Designing a Nanobody Against a Methyloceanibacter DUF5333 Protein

The surface this nanobody covers is mostly helical, with a greasy stretch near the N terminus and a patch where tyrosines, isoleucines and a methionine mix with serines and acidic side chains. It belongs to our target, a DUF5333 domain-containing protein from Methyloceanibacter.

Target sequence: MRLEARHFGLWGLLVAGAGLMGTQADAAISLAVALKNYYAEYEIVQQCARRSQLTVEDVETAGTAMAAIEKYYFGRDDGLNKAHLKNQAIADKNYSFKILERSGESGFRPYCQMSLNELLRKATEVGTPASTQ

Starting nanobody: QVQLVESGGGLVQAGGSLRLSCAASGYTSSILIMGWYRQAPGKERELVAGIVIYGGKTYYADSVKGRFTISRDNAKNTVYLQMNSLKPEDTAVYYCAAGLRFSPGYKYWGQGTQVTVSS

Here is the predicted structure of the unmutated complex.
């Protein structure tokens, strides 16, 4: 493995996925994909706490938020495969941290805080009676 | 989803400079990486420069190192490509691309902006 192979680990993953073009990827996100993405945010928060970038209190707050989000999605489709979605979410978390680790420590805390904030934002959205607007 | 709008392309003499901008809108918190690709007539699209949104790590193709600089403003929704010492072989359509946190690879592309470097 050469220096190019190390760069390939970060930027090669980006190239390999470049088969999707622009606005053609704007299909509606399914309930399963949406729930999987929030499981990934929760996996990120937990990993962030293991790396001392978030606190135990942050994980507890995120867990409460995730429970509300989970209830919302299963309320819309009780056939969602929780175990499968969690496995996919772990893979997404691992991909994200692989990218961040190659970028150094300075990106961890902002990334961790963003994941926590997204869980809190969504939990507020699903816990508040929807405006029919 | 995410929309990307490029600007700043044009015609410039060799040795000149241009600054490309890419403004992201929509669900921008989903973005992990942004980059610039270019495609010259009859050639495949190639990655020119990239930046990881968190931490700011950058990448440059060997053909542009020392001449091109990718950067992100403090608002984190816009990336720039400063192109100095331009050469005729830099002539191409330049595309902004964004890669998502939960999907490998670039998933969103702008419509492109033409850069033409005359000798």
């Amino acid at each position: 493995m050469r220096l190019e192979a190390r760069h390939f680990g970060l930027w090669g993953l980006l190239v390999a996925g470049a088969g999707l073009m622009g606005t053609q990827a704007d299909a509606a996100i399914s309930l399963a994909v949406a729930l999987k993405n929030y499981y990934a945010e929760y996996e990120i928060v937990q990993q962030c706490a293991r790396r001392s970038q978030l606190t135990v209190e942050d994980v507890e707050t995120a867990g409460t938020a995730m429970a509300a989000i989970e209830k919302y999605y299963f309320g819309r489709d009780d056939g969602l495969n929780k175990a499968h979605l969690k496995n996919q979410a772990i893979a997404d978390k691992n991909y994200s941290f692989k990218i961040l680790e190659r970028s150094g420590e300075s990106g961890f805390r902002p990334y961790c805080q963003m994941s926590l904030n997204e869980l809190l934002r969504k939990a507020t959205e699903v816990g508040t009676p929807a405006s029919t607007q | 989803q995410v929309q990307l709008v490029e600007s700043g392309g044009g015609l410039v003499q060799a040795g000149g400079s241009l600054r490309l901008s890419c403004a992201a809108s929509g669900y921008t918190s989903s973005i992990l990486i942004m980059g610039w690709y270019r495609q010259a007539p009859g050639k495949e699209r190639e990655l020119v420069a990239g930046i990881v949104i968190y931490g700011g790590k950058t990448y440059y193709a060997d053909s542009v190192k020392g001449r091109f600089t990718i950067s992100r403003d403090n608002a984190k929704n816009t990336v720039y490509l400063q192109m100095n010492s331009l050469k005729p072989e830099d002539t191409a359509v330049y595309y902004c691309a964004a890669g998502l946190r939960f999907s490998p690879g670039y998933k969103y592309w702008g419509q492109g902006t033409q850069v033409t470097v005359s000798s």

Numbering is sequential along each chain, without an antibody scheme. All structures and binding effects here are computed, and none has been tested experimentally. Substitutions are always in the binder, and each variant is made from, and compared with, the best design so far, called the baseline.

Binder I33, in CDR1, rests against target W11 and L14, while F102, in CDR3, lies among target N37, A40, E41, I44 and D92. What happens with I33->F and F102->Y?

Prediction: Computed binding goes down sharply. No reliable placement of the binder emerges, so contacts cannot tell us which enlargement is responsible.

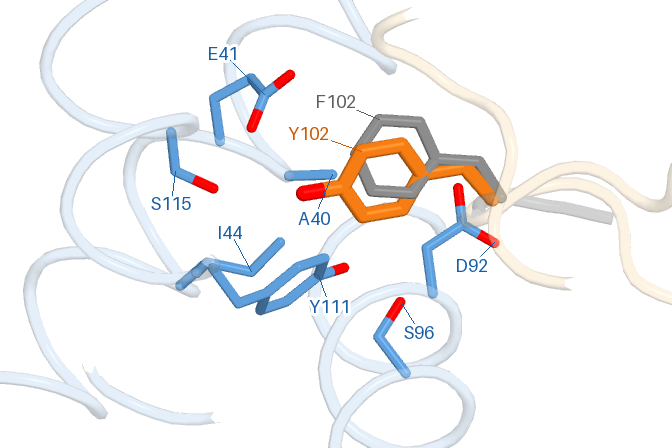
F102->Y overlaid on the earlier pose near target E41, I44 and D92, with the old side chain gray, the new one orange and target residues blue. Only one of the repeated predictions is pictured each time, with dashes for its possible hydrogen bonds; the discussion ignores those that don't recur across predictions.

What if F102->Y comes instead with I33->V and Y59->Q, replacing two residues that touch target W11?

Prediction: This variant is less likely to bind, by the model. Its position is uncertain, though valine and glutamine may offer the tryptophan less nonpolar surface.

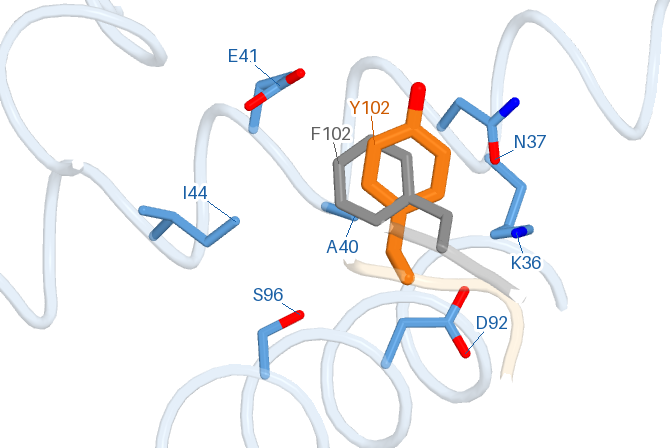
F102->Y beside target K36, N37 and E41.

In CDR2, Y54 covers target G107, P110, Y111 and M114, while binder S103 only grazes target Y95. How do Y54->F and S103->R fare?

Prediction: They are expected to reduce affinity. The arginine gains a salt bridge to target D92 and a backbone hydrogen bond to K36, but the phenylalanine misses target G107, and binder R101 loses its bond to target S96. Those losses may outweigh the new charge pair.

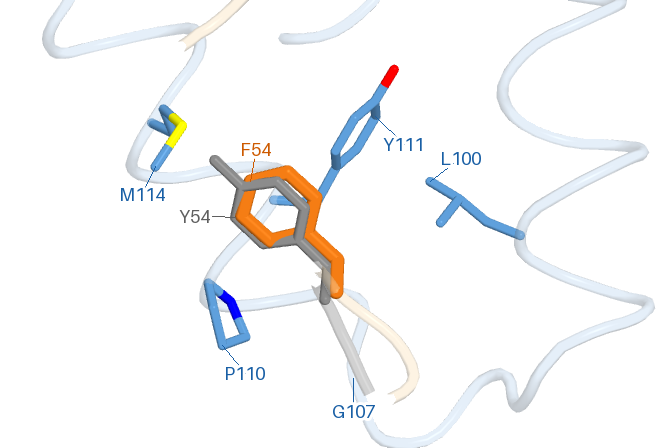
Y54->F beside target G107, P110, Y111 and M114.

Binder S29, in CDR1, brushes target M114 and E118, and K57, in CDR2, leans on target S103. What follows from S29->Y and K57->G?

Prediction: Computed binding goes up, and both enter the baseline. The tyrosine hydrogen-bonds to target E41 and lies against M114 and E118. Binder Y54, G56 and G57 all make backbone hydrogen bonds to target S103. Glycine may let the loop settle closer, but neither substitution can be credited alone.

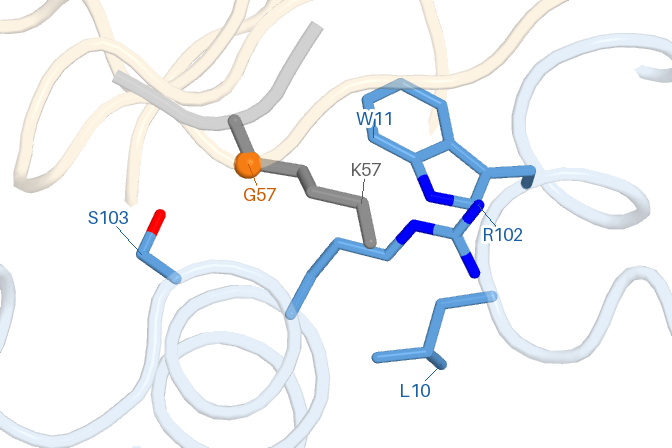
K57->G near target R102 and S103.

Binder Y59 now contacts target F8 and W11, while G105, in CDR3, skims target L14, G17 and Y95. What does adding charges through Y59->D and G105->R do?

Prediction: The pair is expected to enhance affinity and is carried forward. The binder shifts, bringing the aspartate against target L10 and W11. The arginine forms a salt bridge with target D92 and lies along Y95, plausibly a good match for a long, positive side chain.

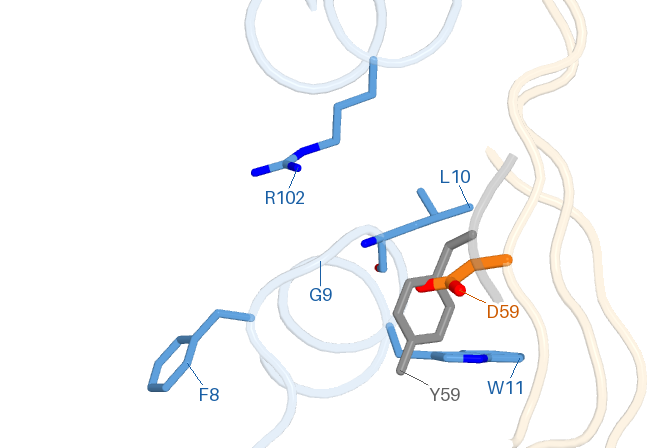
Y59->D near target F8, L10 and W11.

Binder V52, in CDR2, sits against target L10 and I99, and Y108, in CDR3, hydrogen-bonds to target D26. What do V52->L and Y108->F bring?

Prediction: Binding becomes far less likely, by the model. The leucine meets target S103 instead, and the phenylalanine, lacking a hydroxyl, moves to target Q24 and A25. Disturbed nonpolar packing and the lost hydrogen bond could both contribute.

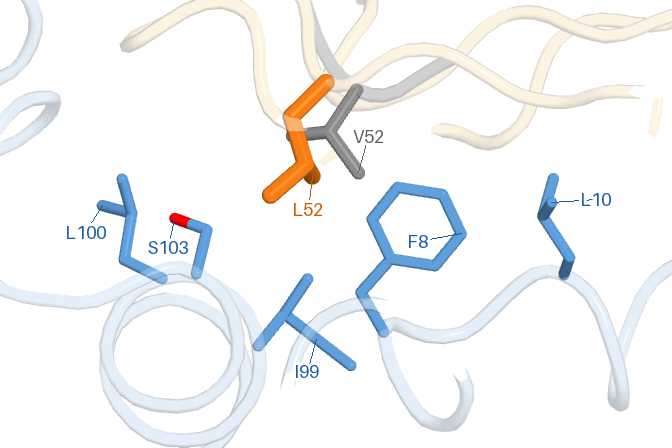
V52->L among target L10, I99 and S103.

In CDR3, P104 lightly touches target M21 and V33, and K107 rests on target A18. How does the target receive two aromatics, P104->Y and K107->W?

Prediction: Computed binding goes down. Neither ring makes more than glancing contact, and binder S103 loses backbone hydrogen bonds to target K36 and D92. The added bulk seems to unsettle the loop for little return.

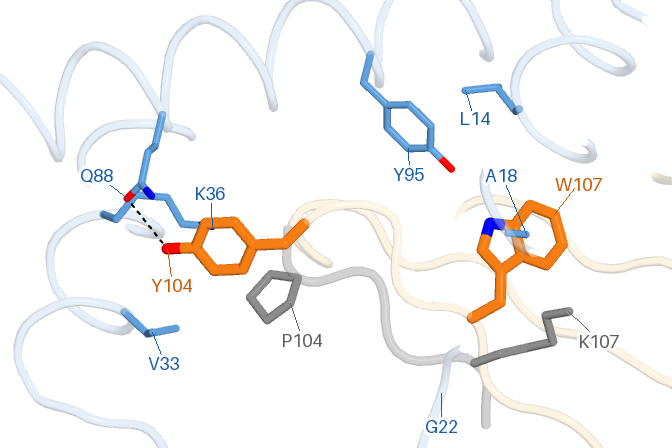
K107->W and P104->Y near target A18, V33 and Y95.

Binder Y29 touches target M114, F102 still lies by target N37, A40, E41, I44 and D92, and binder Y106 meets target M21 and A25. What about Y29->G, F102->Y and Y106->F?

Prediction: By the model, this variant is more likely to bind, and it becomes the baseline. Y102 makes a backbone hydrogen bond to target K36 while still touching N37 and E41. F106 meets target L14 and pairs its backbone with that of G17. G29 offers little contact, but binder L32 gains target S96 and Y111. Since F102->Y also appeared in two losing variants, its companions probably matter.

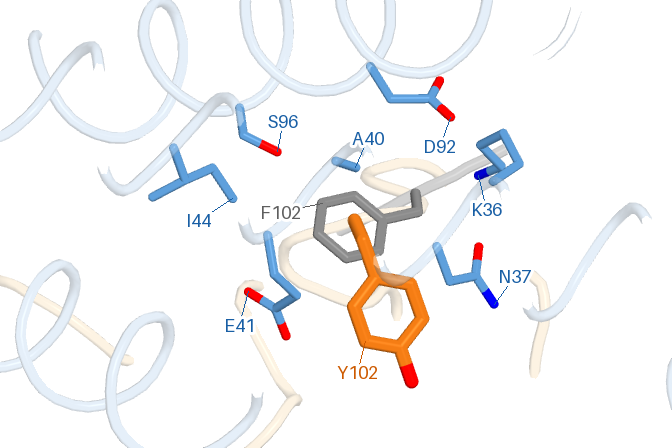
F102->Y with target K36, N37, E41 and S96.

Binder G57 has a backbone hydrogen bond to target S103, and binder K107 now lacks a steady partner. Where do G57->K and K107->R take us?

Prediction: Computed binding is about level, so the baseline stays. The lysine lies against target L10 and S103, and the arginine finds no lasting contact. Glycine at 57 appears dispensable here.

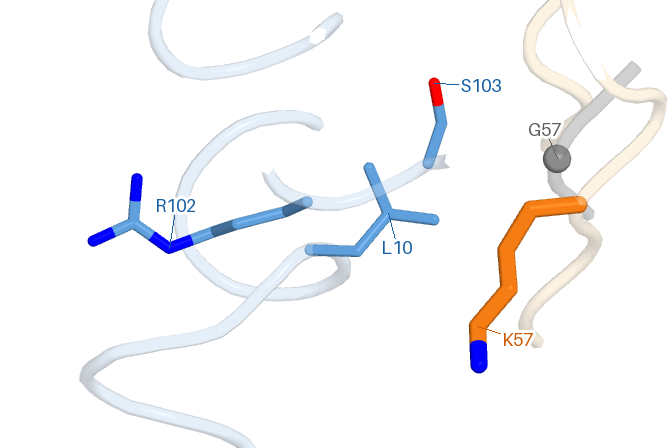
G57->K near target L10, R102 and S103.

Suppose K107->R is paired with I33->F, where the isoleucine now touches target L14 and I99. What then?

Prediction: Expected affinity is essentially unchanged, and neither is kept. The phenylalanine retains both partners, so a ring apparently fits. The arginine hydrogen-bonds to the backbone of target L14, but binder F106 loses that residue, perhaps cancelling the gain.

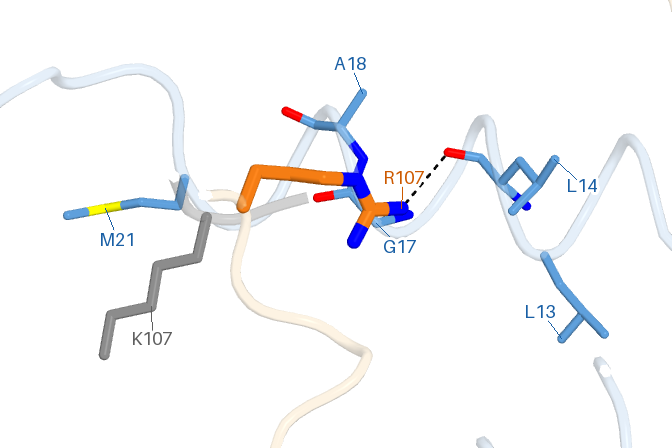
K107->R beside target L14, G17 and A18.

Binder G55 skirts target S103, G104, S106 and G107; D59 touches target W11; and P104 sits against target D92, Y95 and S96. What comes of G55->L, D59->I and P104->H?

Prediction: A large loss of affinity is expected. No dependable complex emerges. Glycine and proline both shape loops, so replacing them may distort CDR2 and CDR3.

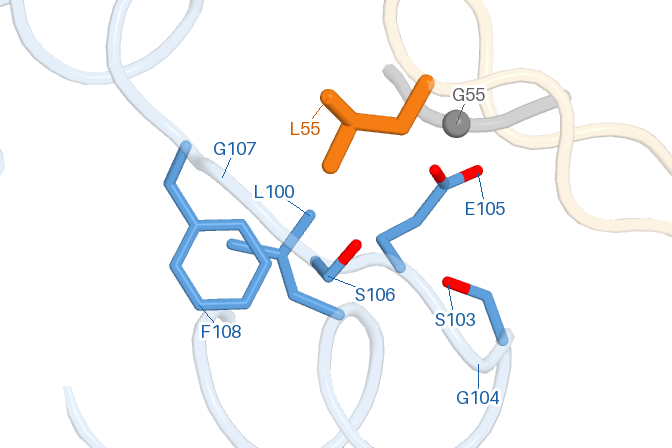
G55->L near target S103, G104 and G107.

Binder D59 meets target W11, Y102 bonds to target K36, and F106 engages target L14 and G17. What if D59->Y, Y102->F and F106->Y restore the starting residues?

Prediction: Computed binding falls steeply. The binder has no clear placement, although it began with these residues, suggesting that their value depends on the rest of the sequence.

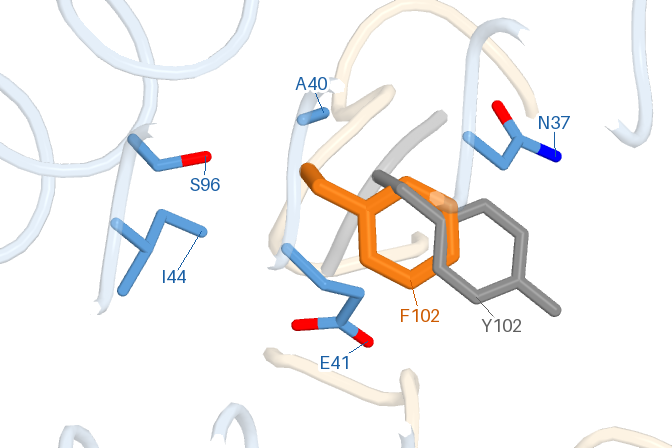
Y102->F beside target N37, A40 and E41.

Binder Y54 bonds to target S103 and covers G107, P110 and Y111, while binder P104 adjoins target D92, Y95 and S96. How do Y54->R and P104->E perform?

Prediction: The model makes binding much less likely. Without a trustworthy structure, we can only suspect lost aromatic packing, or repulsion between the glutamate and target D92.

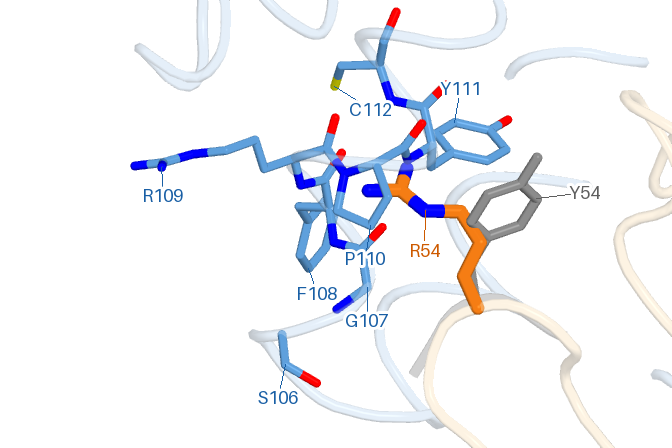
Y54->R overlaid on the earlier pose near target G107, P110 and Y111.

Binder L32 contacts target S96, I99 and Y111; Y102 meets target K36, N37 and E41; and R105 lies on target G17 and Y95. What is the effect of L32->A, Y102->H and R105->G?

Prediction: They are expected to reduce affinity greatly. The binder's position is unresolved, but all three side chains shrink, which probably removes packing surface.

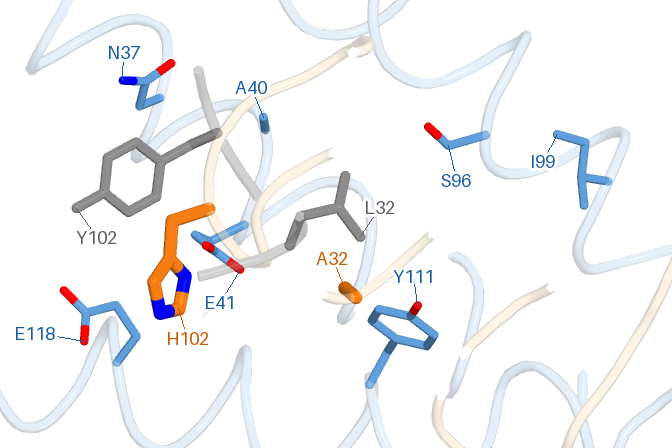
Y102->H and L32->A near target N37, E41, I99 and Y111.

Binder T58 scarcely reaches target L10, while Y54 lies by target P110 and Y102 by target N37. What happens with the branched side chains of Y54->T, T58->V and Y102->V?

Prediction: Computed binding drops a long way. There are no reliable contacts to inspect, though losing two interface rings is a plausible cause.

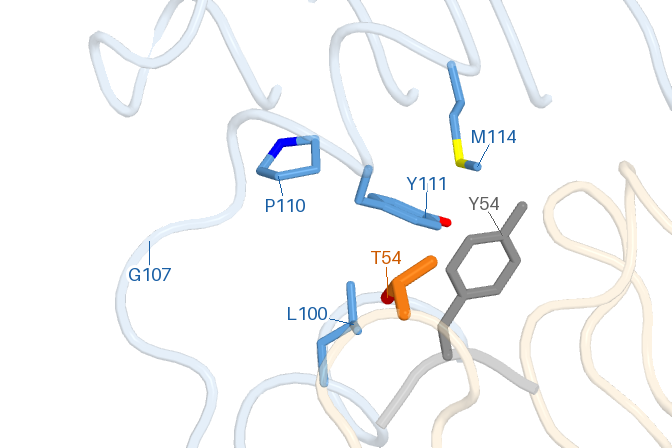
Y54->T beside target G107, P110 and Y111.

Binder G50 grazes target L14. R101, in CDR3, forms a salt bridge with target E41, hydrogen-bonds to S96 and S115, and touches I44, Y111 and M114. What do G50->L and R101->V do?

Prediction: This variant is far less likely to bind, by the model. The binder shifts, the leucine meets target Y95, and the valine keeps only target I44. Valine cannot supply arginine's reach or charge, though the new leucine may also displace the binder.

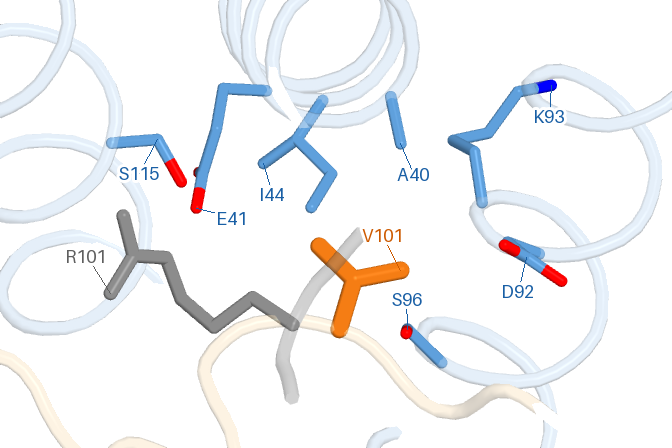
R101->V among target E41, I44, S96 and S115.

In CDR1, Y27 and G29 brush target R121 and M114 respectively, and I33 rests on target L14 and I99. How about Y27->D, G29->L and I33->M?

Prediction: Expected affinity is much lower. No convincing arrangement is found, leaving the cause open.

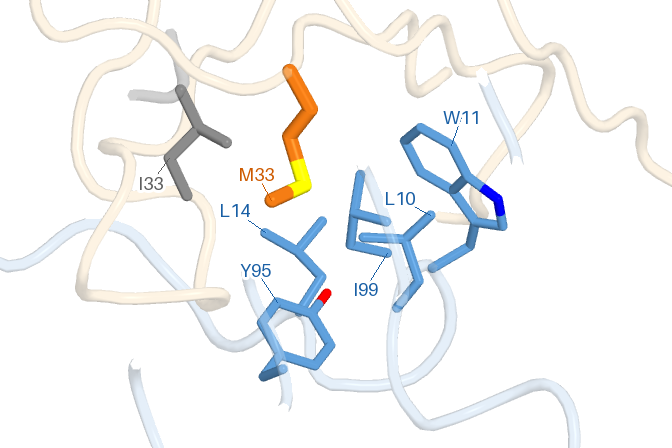
I33->M near target W11, L14 and I99.

Binder Y27 just reaches target R121, G56 bonds through backbone to target S103, and F106 holds target L14 and G17. What results from Y27->H, G56->E and F106->M?

Prediction: Computed binding goes down markedly. The binder moves, the histidine and methionine have no steady partners, and the glutamate only skims target S103. Losing backbone hydrogen bonds in two loops may explain the fall.

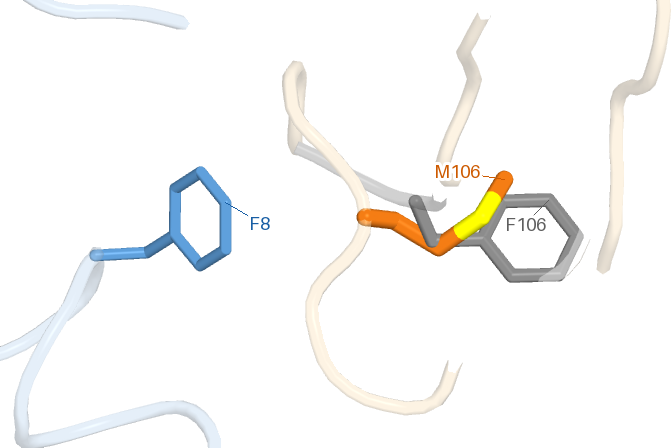
F106->M near target F8, with the old binder overlaid on the new pose.

The best design is therefore the baseline that carries S29->G, K57->G, Y59->D, F102->Y, G105->R and Y106->F. By the model, it is far more likely to bind than the start, and its interface is confidently predicted.

Final nanobody: QVQLVESGGGLVQAGGSLRLSCAASGYTGSILIMGWYRQAPGKERELVAGIVIYGGGTDYADSVKGRFTISRDNAKNTVYLQMNSLKPEDTAVYYCAAGLRYSPRFKYWGQGTQVTVSS

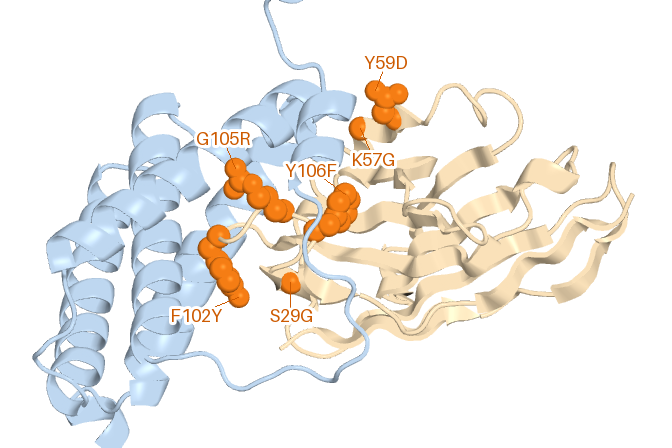
The final complex, with the target pale blue, the binder pale orange and side chains that differ from the start as orange spheres.

So what does this target want? In CDR3, the predictions favor arginine at 101 to pair with target E41, tyrosine at 102 beside target K36 and N37, proline at 104 and arginine at 105 against target Y95, and phenylalanine at 106 by target L14.

Elsewhere they favor nonpolar side chains at binder 32, 33 and 52 around target I99, tyrosine at 54 over target P110 and Y111, glycines at 55 and 56 near target S103, and aspartate at 59 by target W11. Framework residues such as L47 and W109 help cover the greasy stretch. Lysine at binder 57, arginine at 107 and phenylalanine at 33 appear tolerated.

The predictions disfavor shrinking the central side chains, removing the rings at 54, 102 or 106, and putting bulk or negative charge at 104 or in the CDR2 turn. Because substitutions always came in groups, these preferences are best read as features of a combination.